Interviewer: How does a binder grip a site that combines greasy side chains, exposed strand backbone and acidic loops? The target is a DUF3806 domain-containing protein from Dermacoccaceae, and the binder is a nanobody.

The target sequence is MSDNDIRIQPLDRAAHRALTGWIADAERAGIDIDDASSMEKAYEDYFTSVQETPAAERTDPTQVLTMIGIAMGEHVQRRTEVSWRVATDADGPDLALVGADETGVFFPVDPVADNWNAGQRGWLAEFTEQVVASLGAPPA

The starting nanobody is DVQLQESGGGLVQAGGSLRLSCAASGSIPTFFIVGWWRQAPGKEREFVARIYFSTAVTLADSVKGRFTISIDSAENTLALQMNRLKPEDTAVYYCFARRRRDYWGQGTQVTVSS

Predicted complex (target, then binder):
């Protein structure tokens, strides 16, 4: 498979369970998926808690960032015509949102991880609303 | 890694037209975002046009009605049709794409003479 190829497939049983599991984790963590500000608060609170933790004691943030990213992706899916799919590239399969005719592959965890690594705050709610608005959905 | 290559820049008189094209090593319709940004001398890079999910077009206010962005799936290119060009459109124009990562082209110079 070329590094530039991407394969899009419907959710299989395992991917569906992973998706519903992440959504349930987000809700248990107190995230209101229908509220972009709630997701941003979760991200900001986690960012603060890590900054208050000595660097040597910090743990891998991947699970928390994945949970938040999937919650944001689910918010977008609920308000728009995009669909969850499994998208596979050279890095392997991952949960993604795609538009009509399986176009516009969006990996919702990616912007969360990217902004986290860049130390960025205050972005998540605005980013989420920009994506939703660009797809023609009314403001929440 | 995805590589982007712009073409079609050049010198044009005010009121004229140019068509920029961007070729990509990955399938353009699969990118979450594709678009065009520009940078004039001494200024920050600014948004011109983008497409979300291969269908949802957004244009900067300064180019609405003059510029059109489109994807040619058969040729796997992103295009920017620029009409009624003004001297303030003079800039280096960059092709942009986002899927897993952000990818930028090297840029193509557009110069609009008065």
């Amino acid at each position: 498979m070329s590094d530039n190829d991407i394969r899009i497939q419907p959710l299989d049983r395992a991917a569906h369970r992973a998706l519903t599991g992440w959504i349930a984790d987000a809700e248990r963590a107190g995230i209101d998926i229908d509220d972009a500000s709630s997701m941003e608060k979760a991200y900001e609170d986690y960012f603060t808690s890590v900054q208050e933790t000595p660097a040597a004691e910090r743990t891998d943030p991947t699970q928390v960032l994945t949970m938040i990213g999937i919650a944001m992706g689910e918010h977008v899916q609920r308000r728009t015509e995009v669909s969850w799919r499994v998208a596979t590239d050279a890095d392997g399969p991952d949960l993604a949102l795609v538009g009509a005719d399986e176009t516009g592959v969006f990996f919702p965890v990616d912007p969360v991880a990217d902004n986290w690594n860049a130390g960025q705050r205050g972005w998540l709610a605005e980013f989420t609303e920009q994506v939703v608005a660009s797809l023609g959905a009314p403001p929440a | 890694d995805v590589q982007l290559q712009e073409s079609g820049g050049g010198l044009v008189q005010a009121g004229g037209s140019l068509r920029l094209s961007c070729a990509a090593s990955g399938s353009i319709p699969t990118f979450f975002i594709v678009g065009w940004w520009r940078q004039a001398p001494g200024k920050e890079r600014e948004f011109v046009a983008r497409i979300y999910f291969s269908t949802a077009v957004t244009l900067a206010d300064s180019v609405k009605g003059r510029f059109t962005i489109s994807i040619d799936s058969a040729e796997n290119t992103l295009a920017l049709q620029m009409n009624r060009l003004k001297p303030e459109d003079t800039a280096v124009y960059y092709c942009f794409a986002r899927r897993r990562r952000d990818y930028w082209g090297q840029g193509t110079q557009v110069t609009v003479s008065s």

Designer: Each surface asks for different chemistry: nonpolar packing, hydrogen bonds or complementary charge. All structures and outcomes here are computed predictions, not measurements. Residues are numbered sequentially along each chain, without an antibody scheme, and each mutant is compared with the parent sequence, the best design so far.

Interviewer: The binder's Phe32, in CDR1, packs against the target's Phe106, Phe127 and Val131 and pairs its backbone with Val105. Should F32L go into affinity maturation?

Designer: No; it is predicted to undermine binding, and no reliable complex emerges. Leucine probably covers this hydrophobic patch less well than a flat ring.

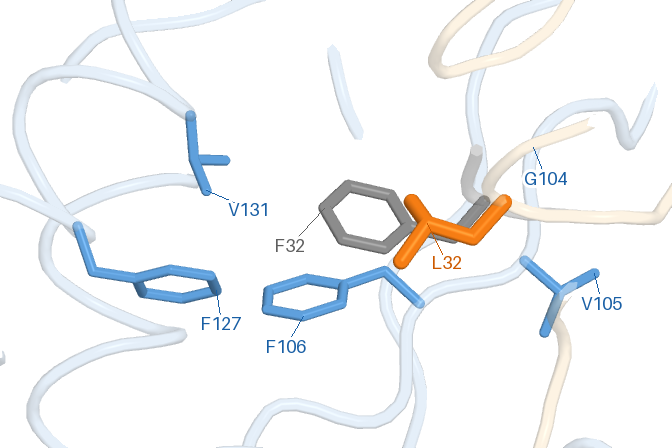
F32L near Phe106, Phe127 and Val131, with the old side chain gray, the new one orange and target residues blue. Here and below, any dashes link polar atoms that lie close in one sampled model; the text counts only contacts that most of the models share.

Interviewer: Thr30 touches the target's Ile6 and pairs with Val105's backbone. In CDR2, Tyr52 rests on the target's Ser134, while Val57 has no steady partner. Are T30S, Y52L and V57T likely to reinforce the interaction?

Designer: Yes, the prediction is stronger, and all three enter the parent sequence. Ser30 keeps the backbone bond but loses Ile6, Leu52 grazes Val131 and Ser134, and Thr57 stays uninvolved. The binder's Arg50 gains a hydrogen bond to Ser134, perhaps given room by the smaller leucine, though no single change can take credit.

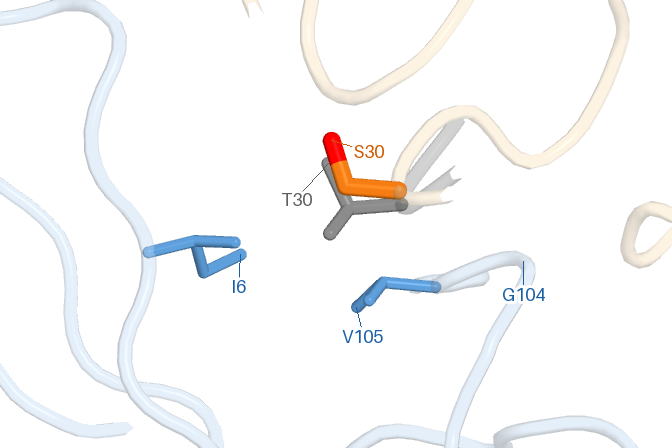
T30S beside the target's Ile6, Gly104 and Val105.

Interviewer: Pro29 pairs with the backbone of the target's Gly104. Phe53 sits in a pocket including Val82, Leu97, Val98, Phe106 and Leu135. Arg100, in CDR3, forms salt bridges with Asp94 and Asp110 and lies against Phe107. Suppose we introduce P29T, F53N and R100L?

Designer: Predicted binding weakens sharply, with no dependable pose. Losing both pocket packing and charge pairing could explain it, but the effects are entangled.

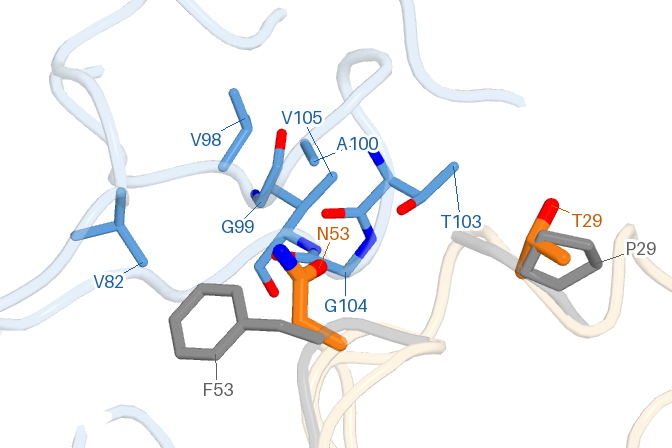
F53N and P29T overlaid on the parent's pose, near the target's Val82, Val98 and Gly104.

Interviewer: Ser54, in CDR2, leans on the target's Thr103. Does S54A belong in the maturation round?

Designer: Yes; it boosts predicted binding and is carried forward. Alanine keeps that contact, so the hydroxyl seems dispensable, and a methyl group may suit this spot better.

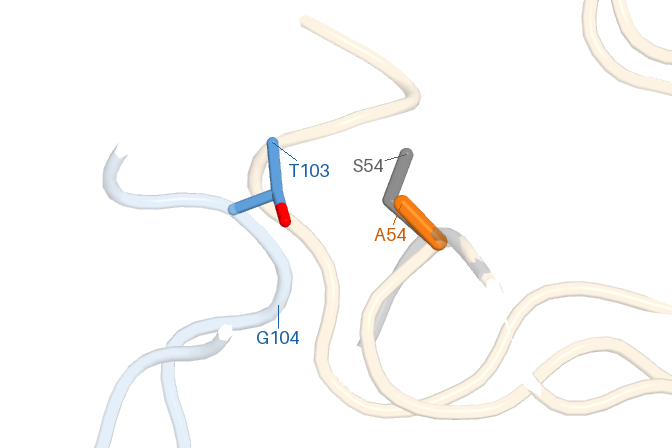
S54A beside the target's Thr103 and Gly104.

Interviewer: Arg100 still bridges the target's Asp94 and Asp110. Is R100E likely to strengthen the interaction?

Designer: No, it is predicted to undermine it severely, leaving no trustworthy complex. Glutamate brings negative charge to an acidic patch, presumably turning attraction into repulsion.

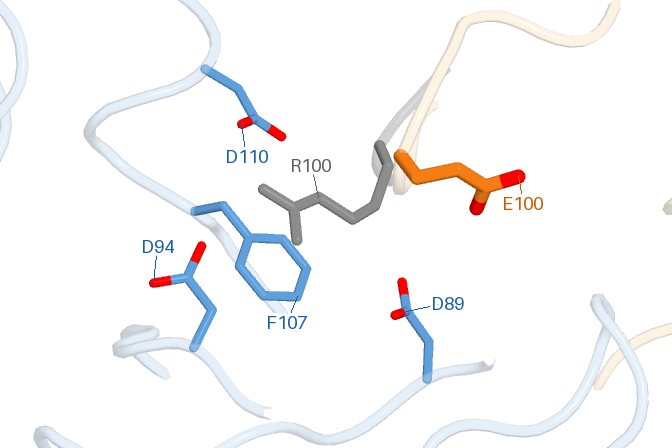
R100E overlaid on the parent's pose, near the target's Asp89, Asp94, Phe107 and Asp110.

Interviewer: Neighbouring Arg99 hydrogen-bonds to the backbone of the target's Asn4 and packs against Ile6 and Val105. What happens with R99K plus R100H, at that same salt-bridging position?

Designer: Binding is expected to weaken greatly, and the binder's placement becomes uncertain. Lysine lacks arginine's broad hydrogen-bonding group, and histidine is shorter and mostly neutral. Either could be responsible.

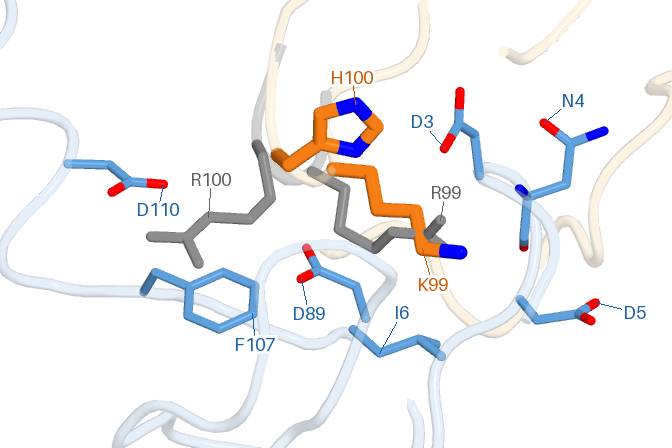
R99K and R100H overlaid on the parent's pose, near the target's Asn4, Ile6, Phe107 and Asp110.

Interviewer: Phe32 now contacts the target's Phe106 and Phe127, and Phe53 occupies its pocket. Should F32I and F53Q go forward?

Designer: No; modelled binding falls steeply, without a credible pose. Both rings disappear and a polar amide faces the greasy pocket, so poorer packing is a plausible cause.

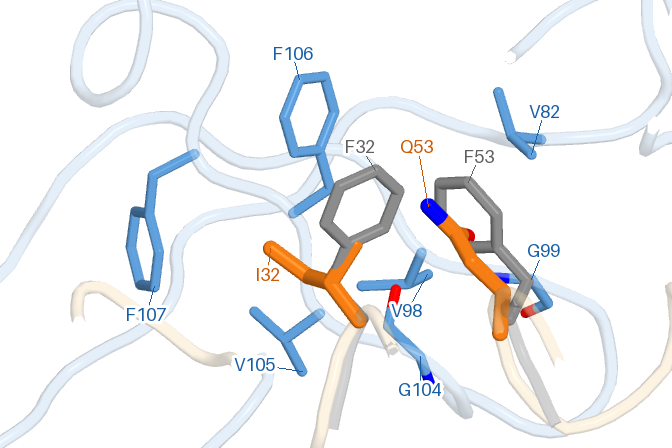
F53Q and F32I overlaid on the parent's pose, near the target's Val82, Val98 and Phe106.

Interviewer: Pro29 has its backbone bond to the target's Gly104, and Thr55, in CDR2, has no lasting contact. Would P29I with T55S reinforce the interaction?

Designer: Yes, according to the prediction, and both join the parent sequence. Ile29 keeps the bond and adds packing on the target's Thr103, Phe53 picks up Gly99, and Ser55 remains free. The extra packing may help, although the changes aren't tested separately.

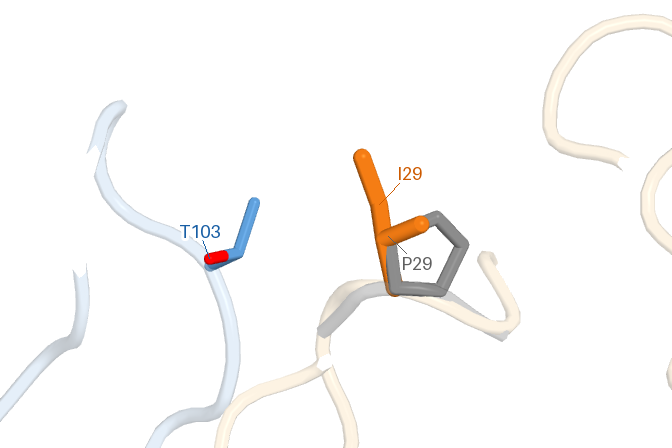
P29I beside the target's Thr103.

Interviewer: Arg99 now bonds to the backbone of the target's Asp3 while lying against Ile6 and Val105. Suppose it changes through R99V?

Designer: Predicted binding drops a long way. Valine keeps only Ile6. Elsewhere, the binder's Val2 loses its bond to Asn4, Phe32 loses Phe127, and Leu52 loses Val131. Arginine's reach and polar tip probably help seat the whole binder.

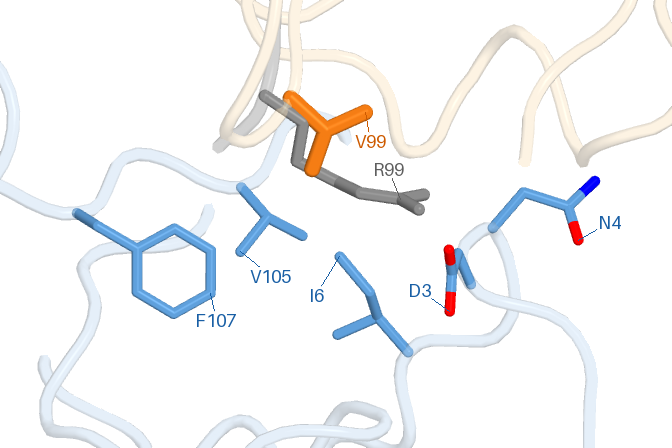
R99V near the target's Asp3, Asn4, Ile6 and Val105.

Interviewer: Phe53 fills the target's pocket, and a backbone hydrogen bond links it to Thr103. Is F53Y one for maturation?

Designer: No; it is predicted to damage binding badly, and no convincing pose remains. Tyrosine adds only a hydroxyl, which suggests the pocket lacks room or a polar partner for it.

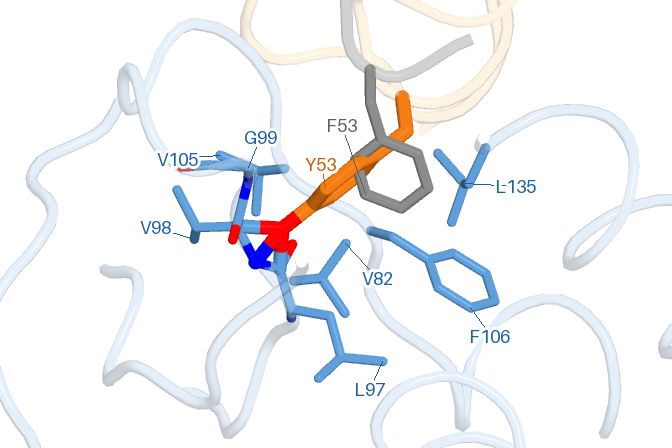
F53Y among the target's Val82, Leu97, Val98, Phe106 and Leu135.

Interviewer: The binder's Thr58 brushes the target's Ser134, its Tyr103 brushes Asp3, and Arg100 holds its salt bridges. Are T58V, R100F and Y103R likely to reinforce things?

Designer: No, the modelled interaction is far weaker, with no settled pose. Phenylalanine cannot replace the salt bridges, which fits the other Arg100 mutants, but the accompanying changes may contribute.

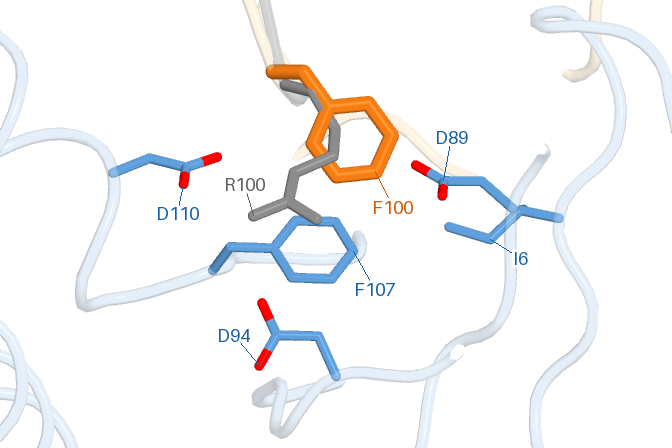
R100F overlaid on the parent's pose, near the target's Asp94, Phe107 and Asp110.

Interviewer: Ile29 contacts the target's Thr103 and Gly104, Phe32 meets Phe106 and Phe127, and Arg101 forms a salt bridge with Asp3. What would I29K, F32M and R101S do?

Designer: They are predicted to weaken binding substantially. Lys29 preserves its contacts, Met32 trades Phe127 for Val131, and Ser101 loses Asp3. Other contacts shift too: Phe53 leaves Leu97, while Arg100 gains Asp89. The missing ring and the lost Asp3 bridge are both suspects.

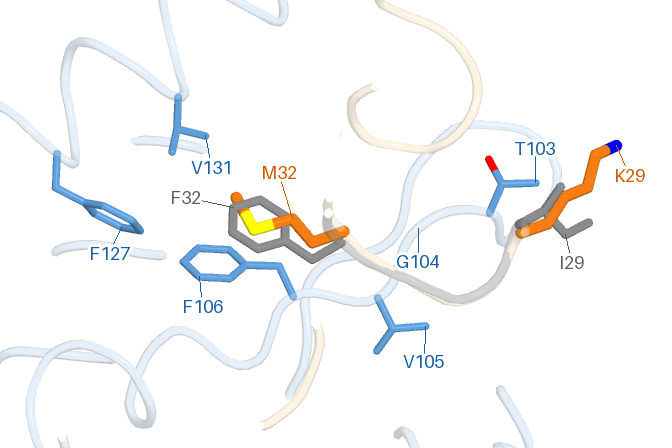
F32M and I29K near the target's Thr103, Phe106, Phe127 and Val131.

Interviewer: Phe53 reaches the target's Val82, Leu97 and Val98 within that pocket. Should F53L be included?

Designer: No; expected binding is much poorer. Leucine touches Gly104, Val105 and Leu135 but misses those pocket residues. Phe32 regains a backbone bond to Val105, while Arg99 loses its packing there. Hydrophobicity alone appears insufficient without the ring's size and shape.

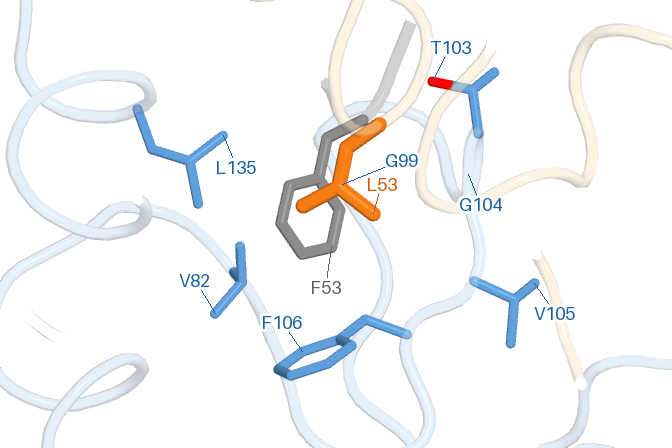
F53L near the target's Val82, Gly104, Val105 and Leu135.

Interviewer: Leu52 packs on the target's Val131, while the binder's Ser55 and Arg98 have no steady partners. Would L52G, S55T and R98Y strengthen the interaction?

Designer: No, the prediction is far weaker and gives no reliable pose. Glycine removes packing and may loosen the loop carrying Phe53, but the other changes could matter too.

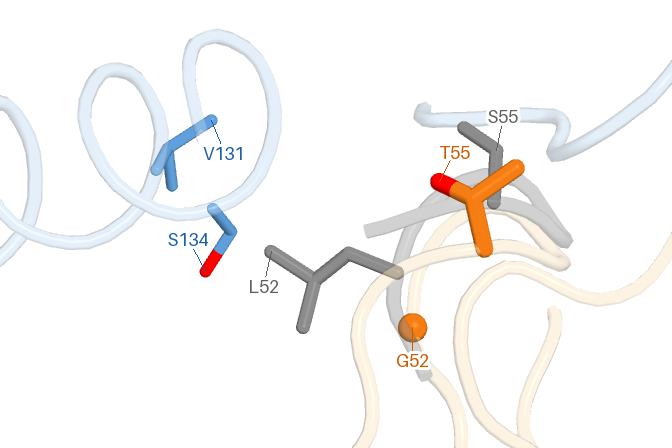
L52G and S55T near the target's Val131 and Ser134.

Interviewer: Ile33, in CDR1, makes no steady contact with the target. Suppose we introduce I33E?

Designer: Predicted binding improves, and the change is kept. Glu33 has no stable target partner either, so the contacts don't explain the gain.

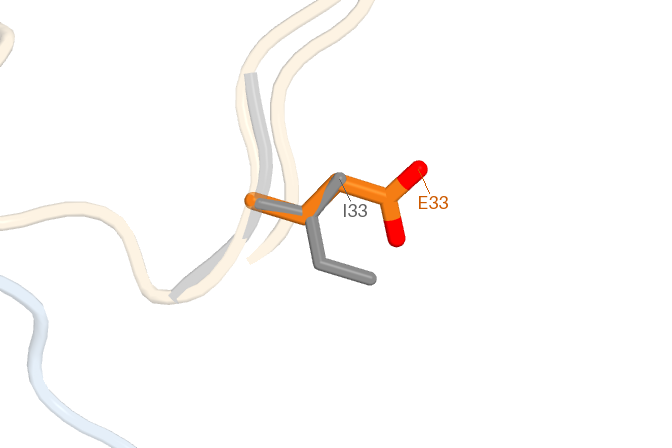
I33E, with no target residue close enough to be drawn.

Interviewer: Which design comes out best overall?

Designer: The one carrying P29I, T30S, I33E, Y52L, S54A, T55S and V57T. Its predicted binding is far better than the starting nanobody's, and its interface is modelled with confidence.

Its sequence is DVQLQESGGGLVQAGGSLRLSCAASGSIISFFEVGWWRQAPGKEREFVARILFASATTLADSVKGRFTISIDSAENTLALQMNRLKPEDTAVYYCFARRRRDYWGQGTQVTVSS

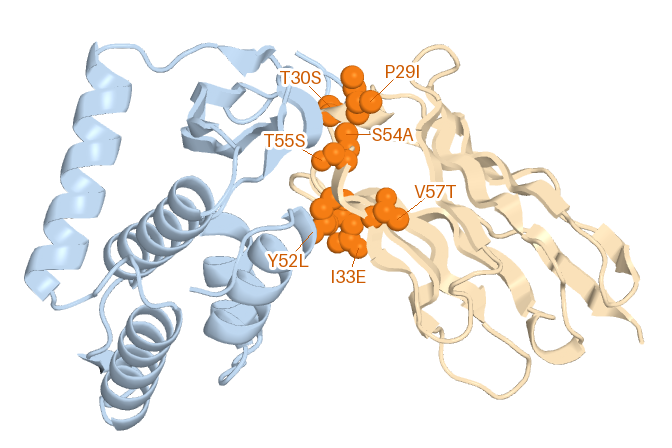
The final complex, with the target pale blue, the binder pale orange and side chains that differ from the start as orange spheres.

Interviewer: What does this target want from a binder?

Designer: The predictions favor phenylalanine at binder position 53, filling the pocket around Val82, Leu97 and Leu135, and at 32, against Phe106 and Phe127. They favor arginine at 100 for Asp94 and Asp110, and at 99 for the target's N-terminal backbone, Ile6 and Val105. Arg101 pairs with Asp3, though its individual worth is untested.

Binder positions 29 and 30 pair with the backbone of the target's Gly104 and Val105, and isoleucine at 29 and alanine at 54 sit well against Thr103. The predicted gains come from changes around the aromatic and charged anchors. The things to avoid are leucine in place of either ring, an added hydroxyl at 53, a short nonpolar side chain at 99 and negative charge at 100.